A helical minibinder against a Chitinophaga DinB family protein

An arginine at the turn between two strands is the most distinctive residue of this site, offering a positive charge, a long aliphatic stem and an accessible backbone. It belongs to a DinB family protein from Chitinophaga, the target of a 69-residue minibinder. All structures and binding outcomes described here are computed predictions, and none has been measured.

Target sequence, possibly one domain of the protein: MKELLQQAAVYNIWANQCICKALLVLPDEILDKPFVSSYPSLRLTVYHIWGIEALWYQRFMMAERSLIPQYEGSFAGFADKFLLQSKALRDFTDKATQVRLEHTMEYRNGRLVNCKSLVWQSLYHLFNHSTYHRGQVITLLRQAGVVKVPNTDYIEFSRSKVRI

Starting binder: GLDDLSEEDLEKMDEAVDKLKANGPGLKEAVDFIADNLKPADAKKLYDKYDLSKDDQQIVMLAVPFPDQ

In silico complex, binder last:
């Protein structure tokens, strides 16, 4: 269980780096191009991925009030903050004992419902959520006419020689 | 979207926002109505139309449809 979550956390960093690298070379007019999707642009889709990673991290750290952070600034500054957040999730995963991973955490969701989830289920959900929206980013990149679309397949990561 | 609501639904949105700002009875029903009728693209329009506080904006951001939380 823990080893699988640790691999997912490293993959999540790698995949987010691939996405950020592809977006860093785009002008703001492409990042902000309107689309019909879950979020209305490439920028807002990636900001959502980051926002939810930050929200769950605050929940794992048992913050008294968990907030979706907002970002103002360059995309390069955003990419740095985003990748630091993904690394913090890996650090949490690496430090979590099996007992911690099997603990029930409590939080209030956005519909004001009191929720209980196992810590490991919340981590799995979070990595799955980021993958879901990275799939949308890939689609939006193609629709924007971007020629070099990153390959974020897990099997591509698993064959890479990047040491953890 | 916000611009696509019927006159009846716009009146319900006004009521839901009033309950959101009051932060009292009916808050959950108000949040559910807002989230059921708003897409992420409409969020800024809502904040501007009703002059929402940062705290109320957070409630809306958390509620407006994420595929998951």
């Amino acid at each position: 269980m823990k080893e699988l979550l640790q691999q997912a956390a490293v993959y999540n960093i790698w995949a987010n780096q691939c996405i950020c690298k592809a977006l860093l070379v785009l002008p703001d007019e492409i990042l902000d191009k309107p689309f019909v999707s879950s979020y209305p642009s490439l920028r807002l889709t990636v900001y959502h991925i980051w926002g939810i990673e930050a929200l769950w991290y605050q929940r794992f750290m048992m913050a008294e009030r968990s907030l979706i952070p907002q970002y103002e600034g360059s995309f390069a500054g955003f990419a740095d903050k985003f990748l630091l957040q993904s690394k913090a999730l890996r650090d949490f995963t690496d430090k979590a004992t099996q007992v911690r991973l099997e603990h029930t955490m409590e939080y209030r969701n956005g519909r004001l419902v009191n929720c209980k989830s196992l810590v490991w289920q919340s981590l799995y959900h979070l990595f799955n959520h980021s993958t879901y929206h990275r799939g949308q980013v890939i689609t939006l990149l193609r629709q924007a006419g971007v020629v070099k679309v990153p390959n974020t397949d897990y099997i591509e990561f698993s064959r890479s020689k990047v040491r953890i | 979207g916000l611009d696509d609501l019927s006159e009846e639904d716009l009146e319900k949105m006004d009521e839901a926002v009033d309950k959101l700002k009051a932060n009292g009875p009916g808050l959950k029903e108000a949040v559910d109505f807002i989230a059921d009728n708003l897409k992420p693209a409409d969020a800024k329009k809502l904040y501007d139309k009703y002059d929402l506080s940062k705290d109320d904006q957070q409630i809306v951001m958390l509620a407006v449809p994420f595929p998951d939380q």

The arginine is target R111. Binder helix 2 forms salt bridges to it through D32 and D36, rests A35 against it and hydrogen-bonds to its backbone through K28, while L27 and V31 cover neighbouring target L112. Binder helix 4 meets a target loop running from R65 to Q70, and the binder's tail reaches target H125. Each mutant is made from, and compared with, the best design so far.

1. L62F ranks far lower than the starting design. Binder L62, in helix 4, packs against target L55 and I68, whereas the mutant has no reliable docked structure. Phenylalanine is also hydrophobic, but its rigid ring may fit poorly here.

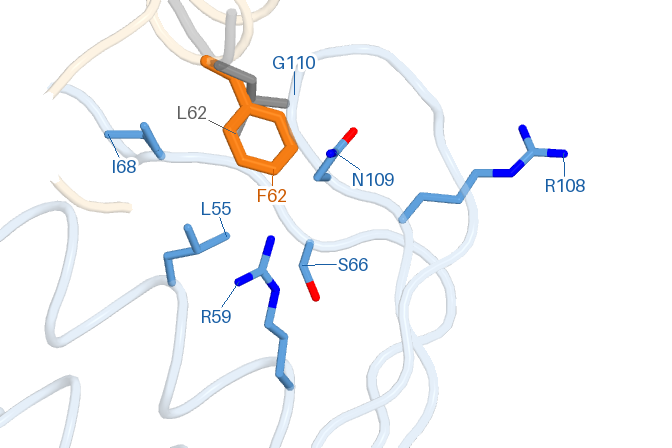
L62F near target L55 and I68, with the old side chain in gray, the new one in orange and target residues in blue. In every panel, a dashed line is a polar contact in that particular model; the text goes by what most predictions agree on, which may be fewer bonds.

2. A63Q+D68S is predicted to impair binding severely. Binder A63, in helix 4, only grazes target G110 and R111, and D68, in the tail, scarcely reaches target H129. The mutant cannot be placed with confidence, and such marginal contacts do not explain why.

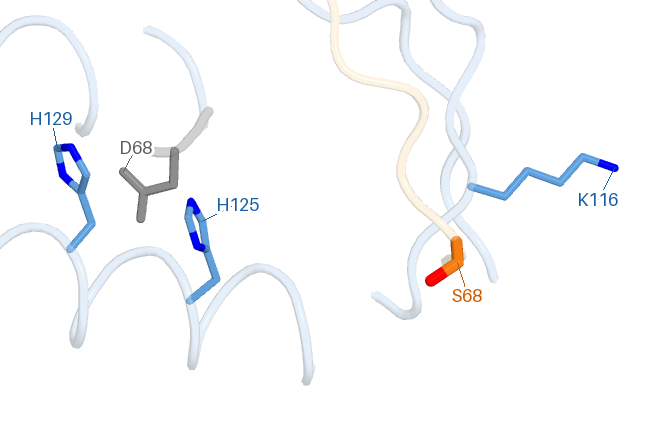
D68S overlaid on the earlier design's pose, with target K116, H125 and H129.

3. With Q58Y, the modelled interface deteriorates sharply. Binder Q58, in helix 4, lies against target L67 and hydrogen-bonds to the backbone of target I68. No convincing complex emerges with tyrosine, which probably cannot reproduce the reach and bonding geometry of the amide.

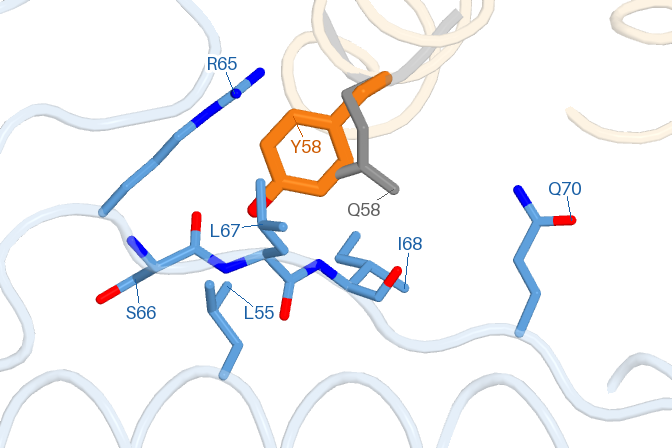
Q58Y superimposed on the earlier pose, beside target L67 and I68.

4. L62K+D68H is expected to reduce affinity greatly. It puts a charged residue where binder L62 meets target L55 and I68, and replaces the tail aspartate near target H129. Burying lysine in that hydrophobic contact could be costly, but without a dependable pose neither substitution can be singled out.

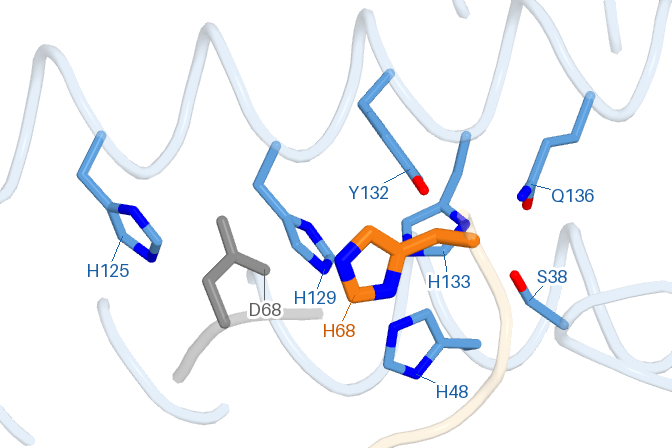
D68H placed on the earlier pose, among target residues including H48, H125 and H129.

5. D36Y+L62T ranks far below the starting design. Tyrosine cannot keep the salt bridge from binder D36 to target R111, and threonine offers target L55 and I68 less nonpolar surface than leucine does. Either loss could account for the uncertain docking.

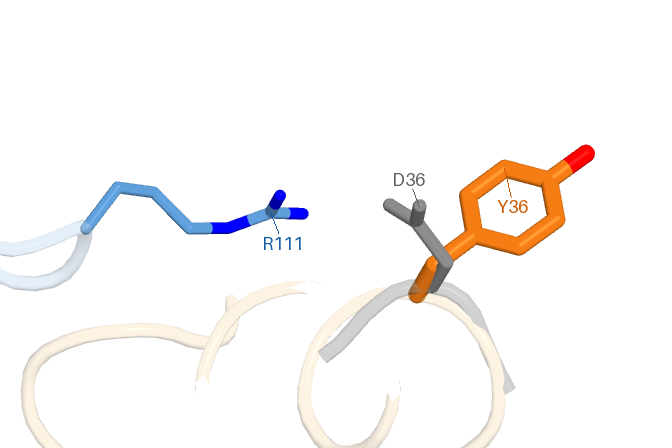
D36Y overlaid on the earlier pose, next to target R111.

6. L27P+A63I is predicted to impair binding heavily. Binder L27 covers target L112, and proline would both shrink that contact and strain helix 2. Isoleucine adds bulk where binder A63 just reaches target G110 and R111. The model settles on no clear arrangement, and the two effects cannot be separated.

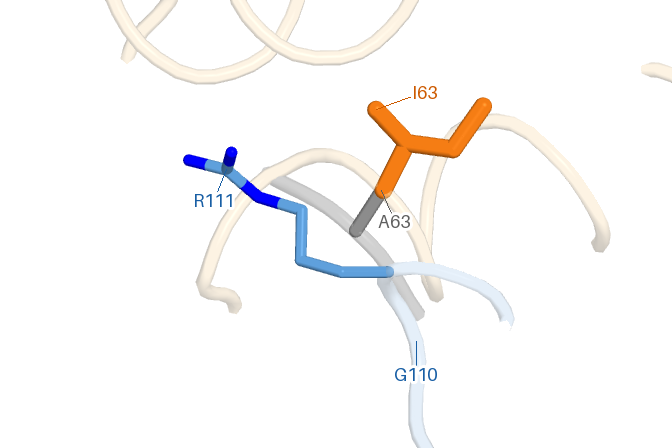
A63I superimposed on the earlier pose, with target G110 and R111.

7. With P65M, the modelled interface improves. This helix 4 position makes only glancing contact with target Y39 before and after, and the changes lie elsewhere. Binder P67 gains backbone-to-backbone hydrogen bonds with target G110 and R111, and binder M61 moves from target Q70 to I68. Binder P40 and A41, in helix 3, lose their contacts with target Y39 and P40, respectively. Removing the proline plausibly frees the backbone and lets the tail settle against the target's turn. This mutant becomes the best design so far.

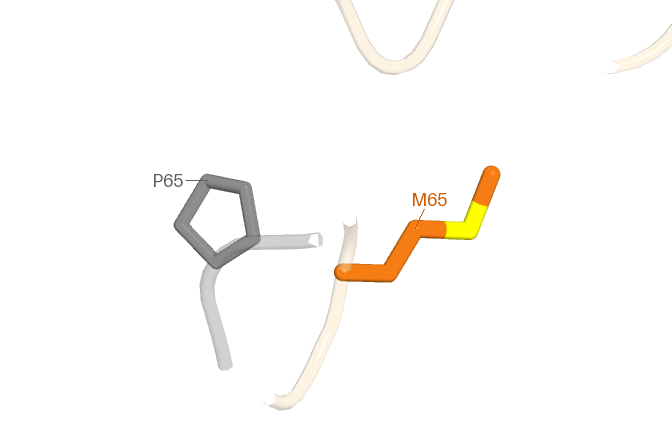
P65M in close-up, with no target residue near enough to be drawn.

8. L27F+A35L ranks far lower than the P65M design. Both substitutions enlarge helix 2 side chains that already touch the target, L27 at target L112 and A35 at target R111. No trustworthy pose results, which suggests that at least one position has little room to spare.

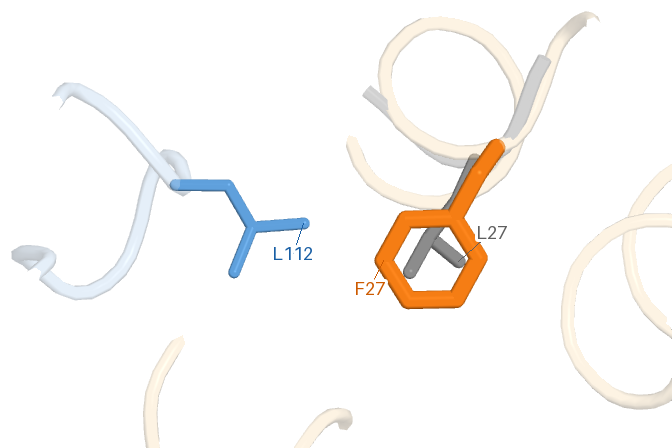
L27F beside target L112.

9. D36W is expected to reduce affinity drastically. The salt bridge from binder D36 to target R111 is forfeited, and no reliable complex takes shape. Tryptophan can stack on arginine in other settings, but here a small acid appears to be the better partner.

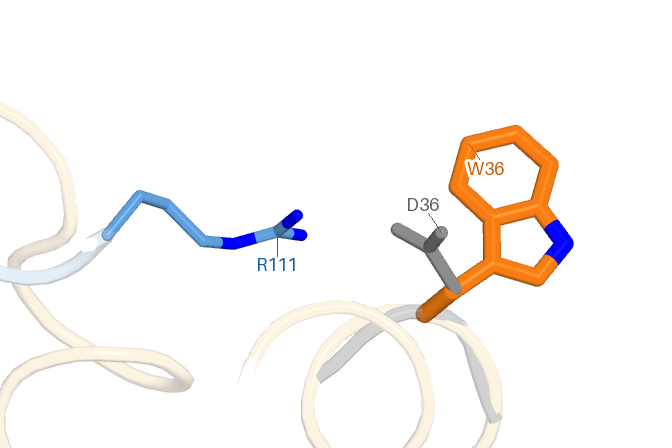
D36W laid over the earlier pose, next to target R111.

10. K28R+D32A is predicted to impair binding. Binder K28 hydrogen-bonds to the backbone of target R111, whereas R28 lies against target L112 and V113. Binder A32 hardly reaches the arginine with which D32 formed a salt bridge. The added packing seems not to repay the lost polar interactions, though each substitution's share is unknown.

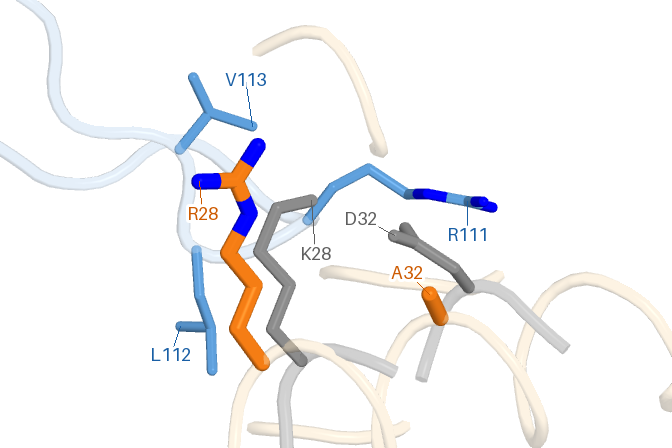
K28R+D32A with target R111, L112 and V113.

11. Under Q58R+Q69F, the modelled interface deteriorates. Binder R58 still touches target L67 and reaches Q70, but gives up the packing and backbone hydrogen bond at target I68. In the binder's tail, Q69 now packs on target I52 and hydrogen-bonds to W56 and H125. F69 loses those side-chain bonds, keeps I52 and a backbone bond to target R59, and adds contact with target H129 and a backbone bond to G110. Binder K28 and L62 gain contacts with target L112 and G110, respectively, while binder F66 leaves target I52. Losing the hold on I68 is one plausible cause, although the pair does not isolate it.

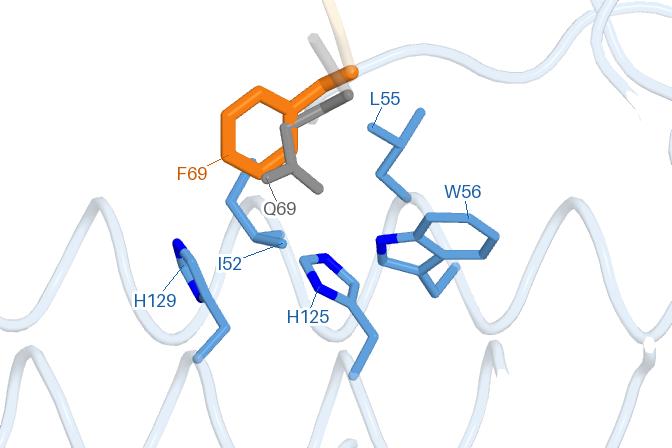
Q69F among target I52, L55, W56, H125 and H129.

12. K28Y+Q58L ranks much lower than the best design so far. The original binder residues hydrogen-bond to the target backbone, K28 at R111 and Q58 at I68. Leucine has no side-chain donor and tyrosine has a very different shape, so the lack of a credible pose may reflect the loss of either anchor.

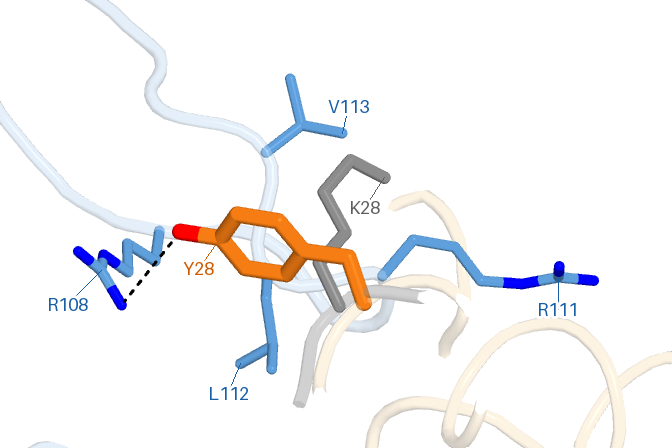
K28Y near target R108, R111, L112 and V113.

13. Q69E leaves predicted binding essentially unchanged. Binder E69 retains the packing on target I52 and the backbone bond to R59, but not the hydrogen bonds to target W56 and H125. Those bonds therefore seem to contribute little overall, and Q69 is kept.

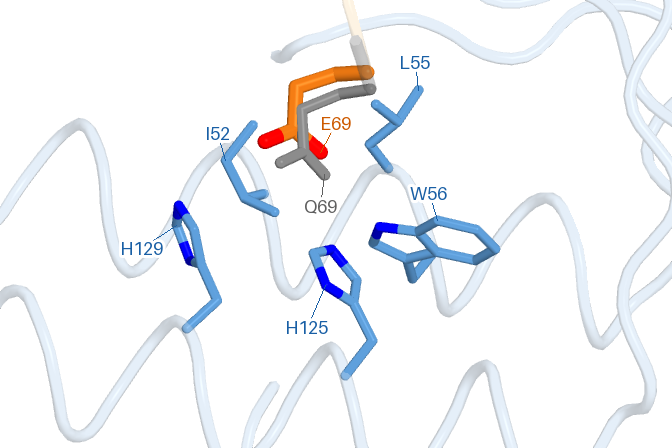
Q69E with target I52, W56 and H125.

14. L62K+D68H, now combined with P65M, is expected to enhance affinity. In this background binder L62 packs on target I68 but no longer on L55. K62 keeps that contact and adds a hydrogen bond to the backbone of target S66, as suits a nonpolar stem with a polar tip. Binder position 68 only brushes target N109 with either residue, and binder Q69 gains a backbone bond with target G110. Lysine is the likelier contributor, but is never tested alone. The same pair ranks far lower in mutant 4, so P65M apparently changes what these positions can accept. Both substitutions are carried forward.

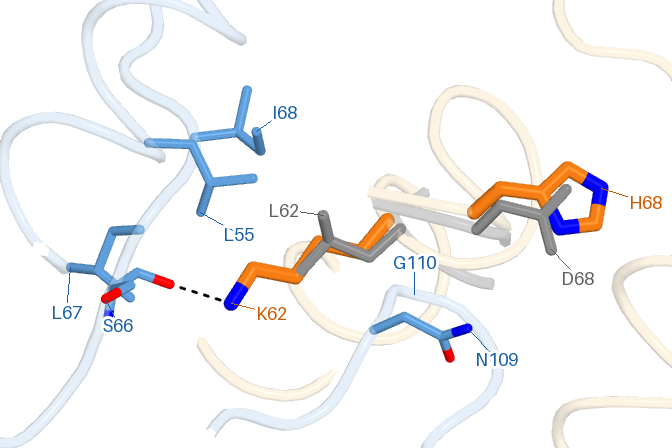
L62K+D68H near target S66, I68, N109 and G110.

15. M61L ranks about level with the best design so far. Either hydrophobic side chain packs on target I68 from binder helix 4. The backbone bond between binder Q69 and target G110 disappears at no evident cost, suggesting that it is a minor contributor. M61 stays.

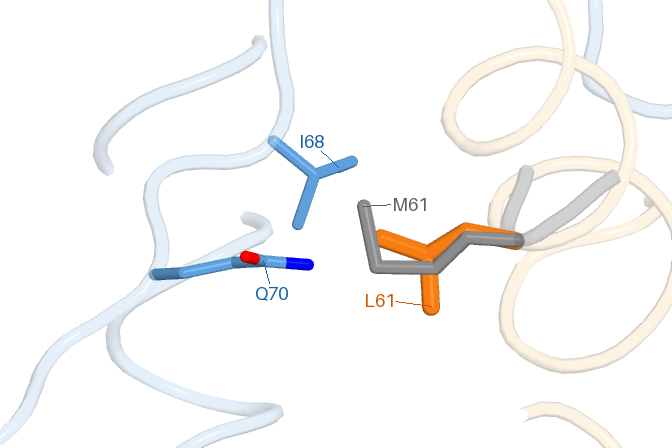
M61L beside target I68 and Q70.

16. With M65D, the modelled interface deteriorates greatly. Binder M65 by now makes a backbone hydrogen bond to target Y39. D65 also hydrogen-bonds to Y39 and packs against it and target H48, while binder P40 regains Y39. However, binder F66 leaves target H48, I52 and I68 for N109 and R111. Displacing this ring from its largely hydrophobic seat probably outweighs the new contacts.

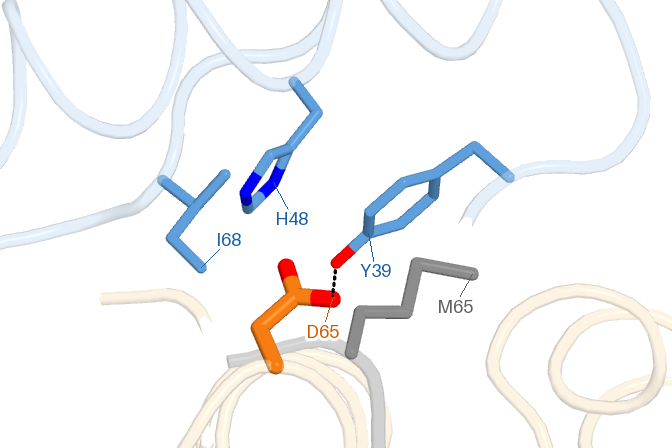
M65D with target Y39, H48 and I68.

The best design overall is mutant 14, carrying L62K+P65M+D68H. It ranks far higher than the starting design, and its interface is predicted with confidence.

Final binder: GLDDLSEEDLEKMDEAVDKLKANGPGLKEAVDFIADNLKPADAKKLYDKYDLSKDDQQIVMKAVMFPHQ

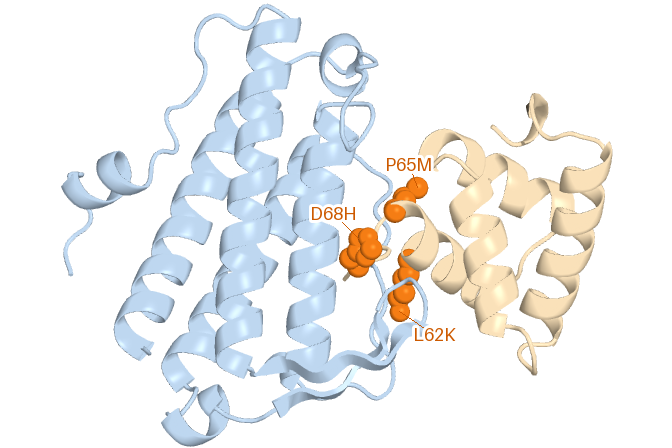
The final complex, with the target in pale blue, the binder in pale orange and the side chains that differ from the start as orange spheres.

The predictions favor a binder that holds both the target's R111 turn and its I68 loop. In binder helix 2, that means acids at 32 and 36 for target R111, lysine at 28 for its backbone, and the compact L27, V31 and A35 against R111 and L112. In helix 4, they favor glutamine at 58 for the backbone of target I68, methionine or leucine at 61, and methionine at 65. With M65 present, lysine at 62, tested together with H68, can reach the backbone of target S66. Binder D55 pairs with target R65, though it is never varied. In the tail, F66 is best left seated on target H48, I52 and I68, with P67 bonded to the turn, while position 69 accepts glutamine or glutamate. The predictions disfavor aromatic replacements at binder 36, 58 and 62, aspartate at 65, and trading polar anchors for extra packing.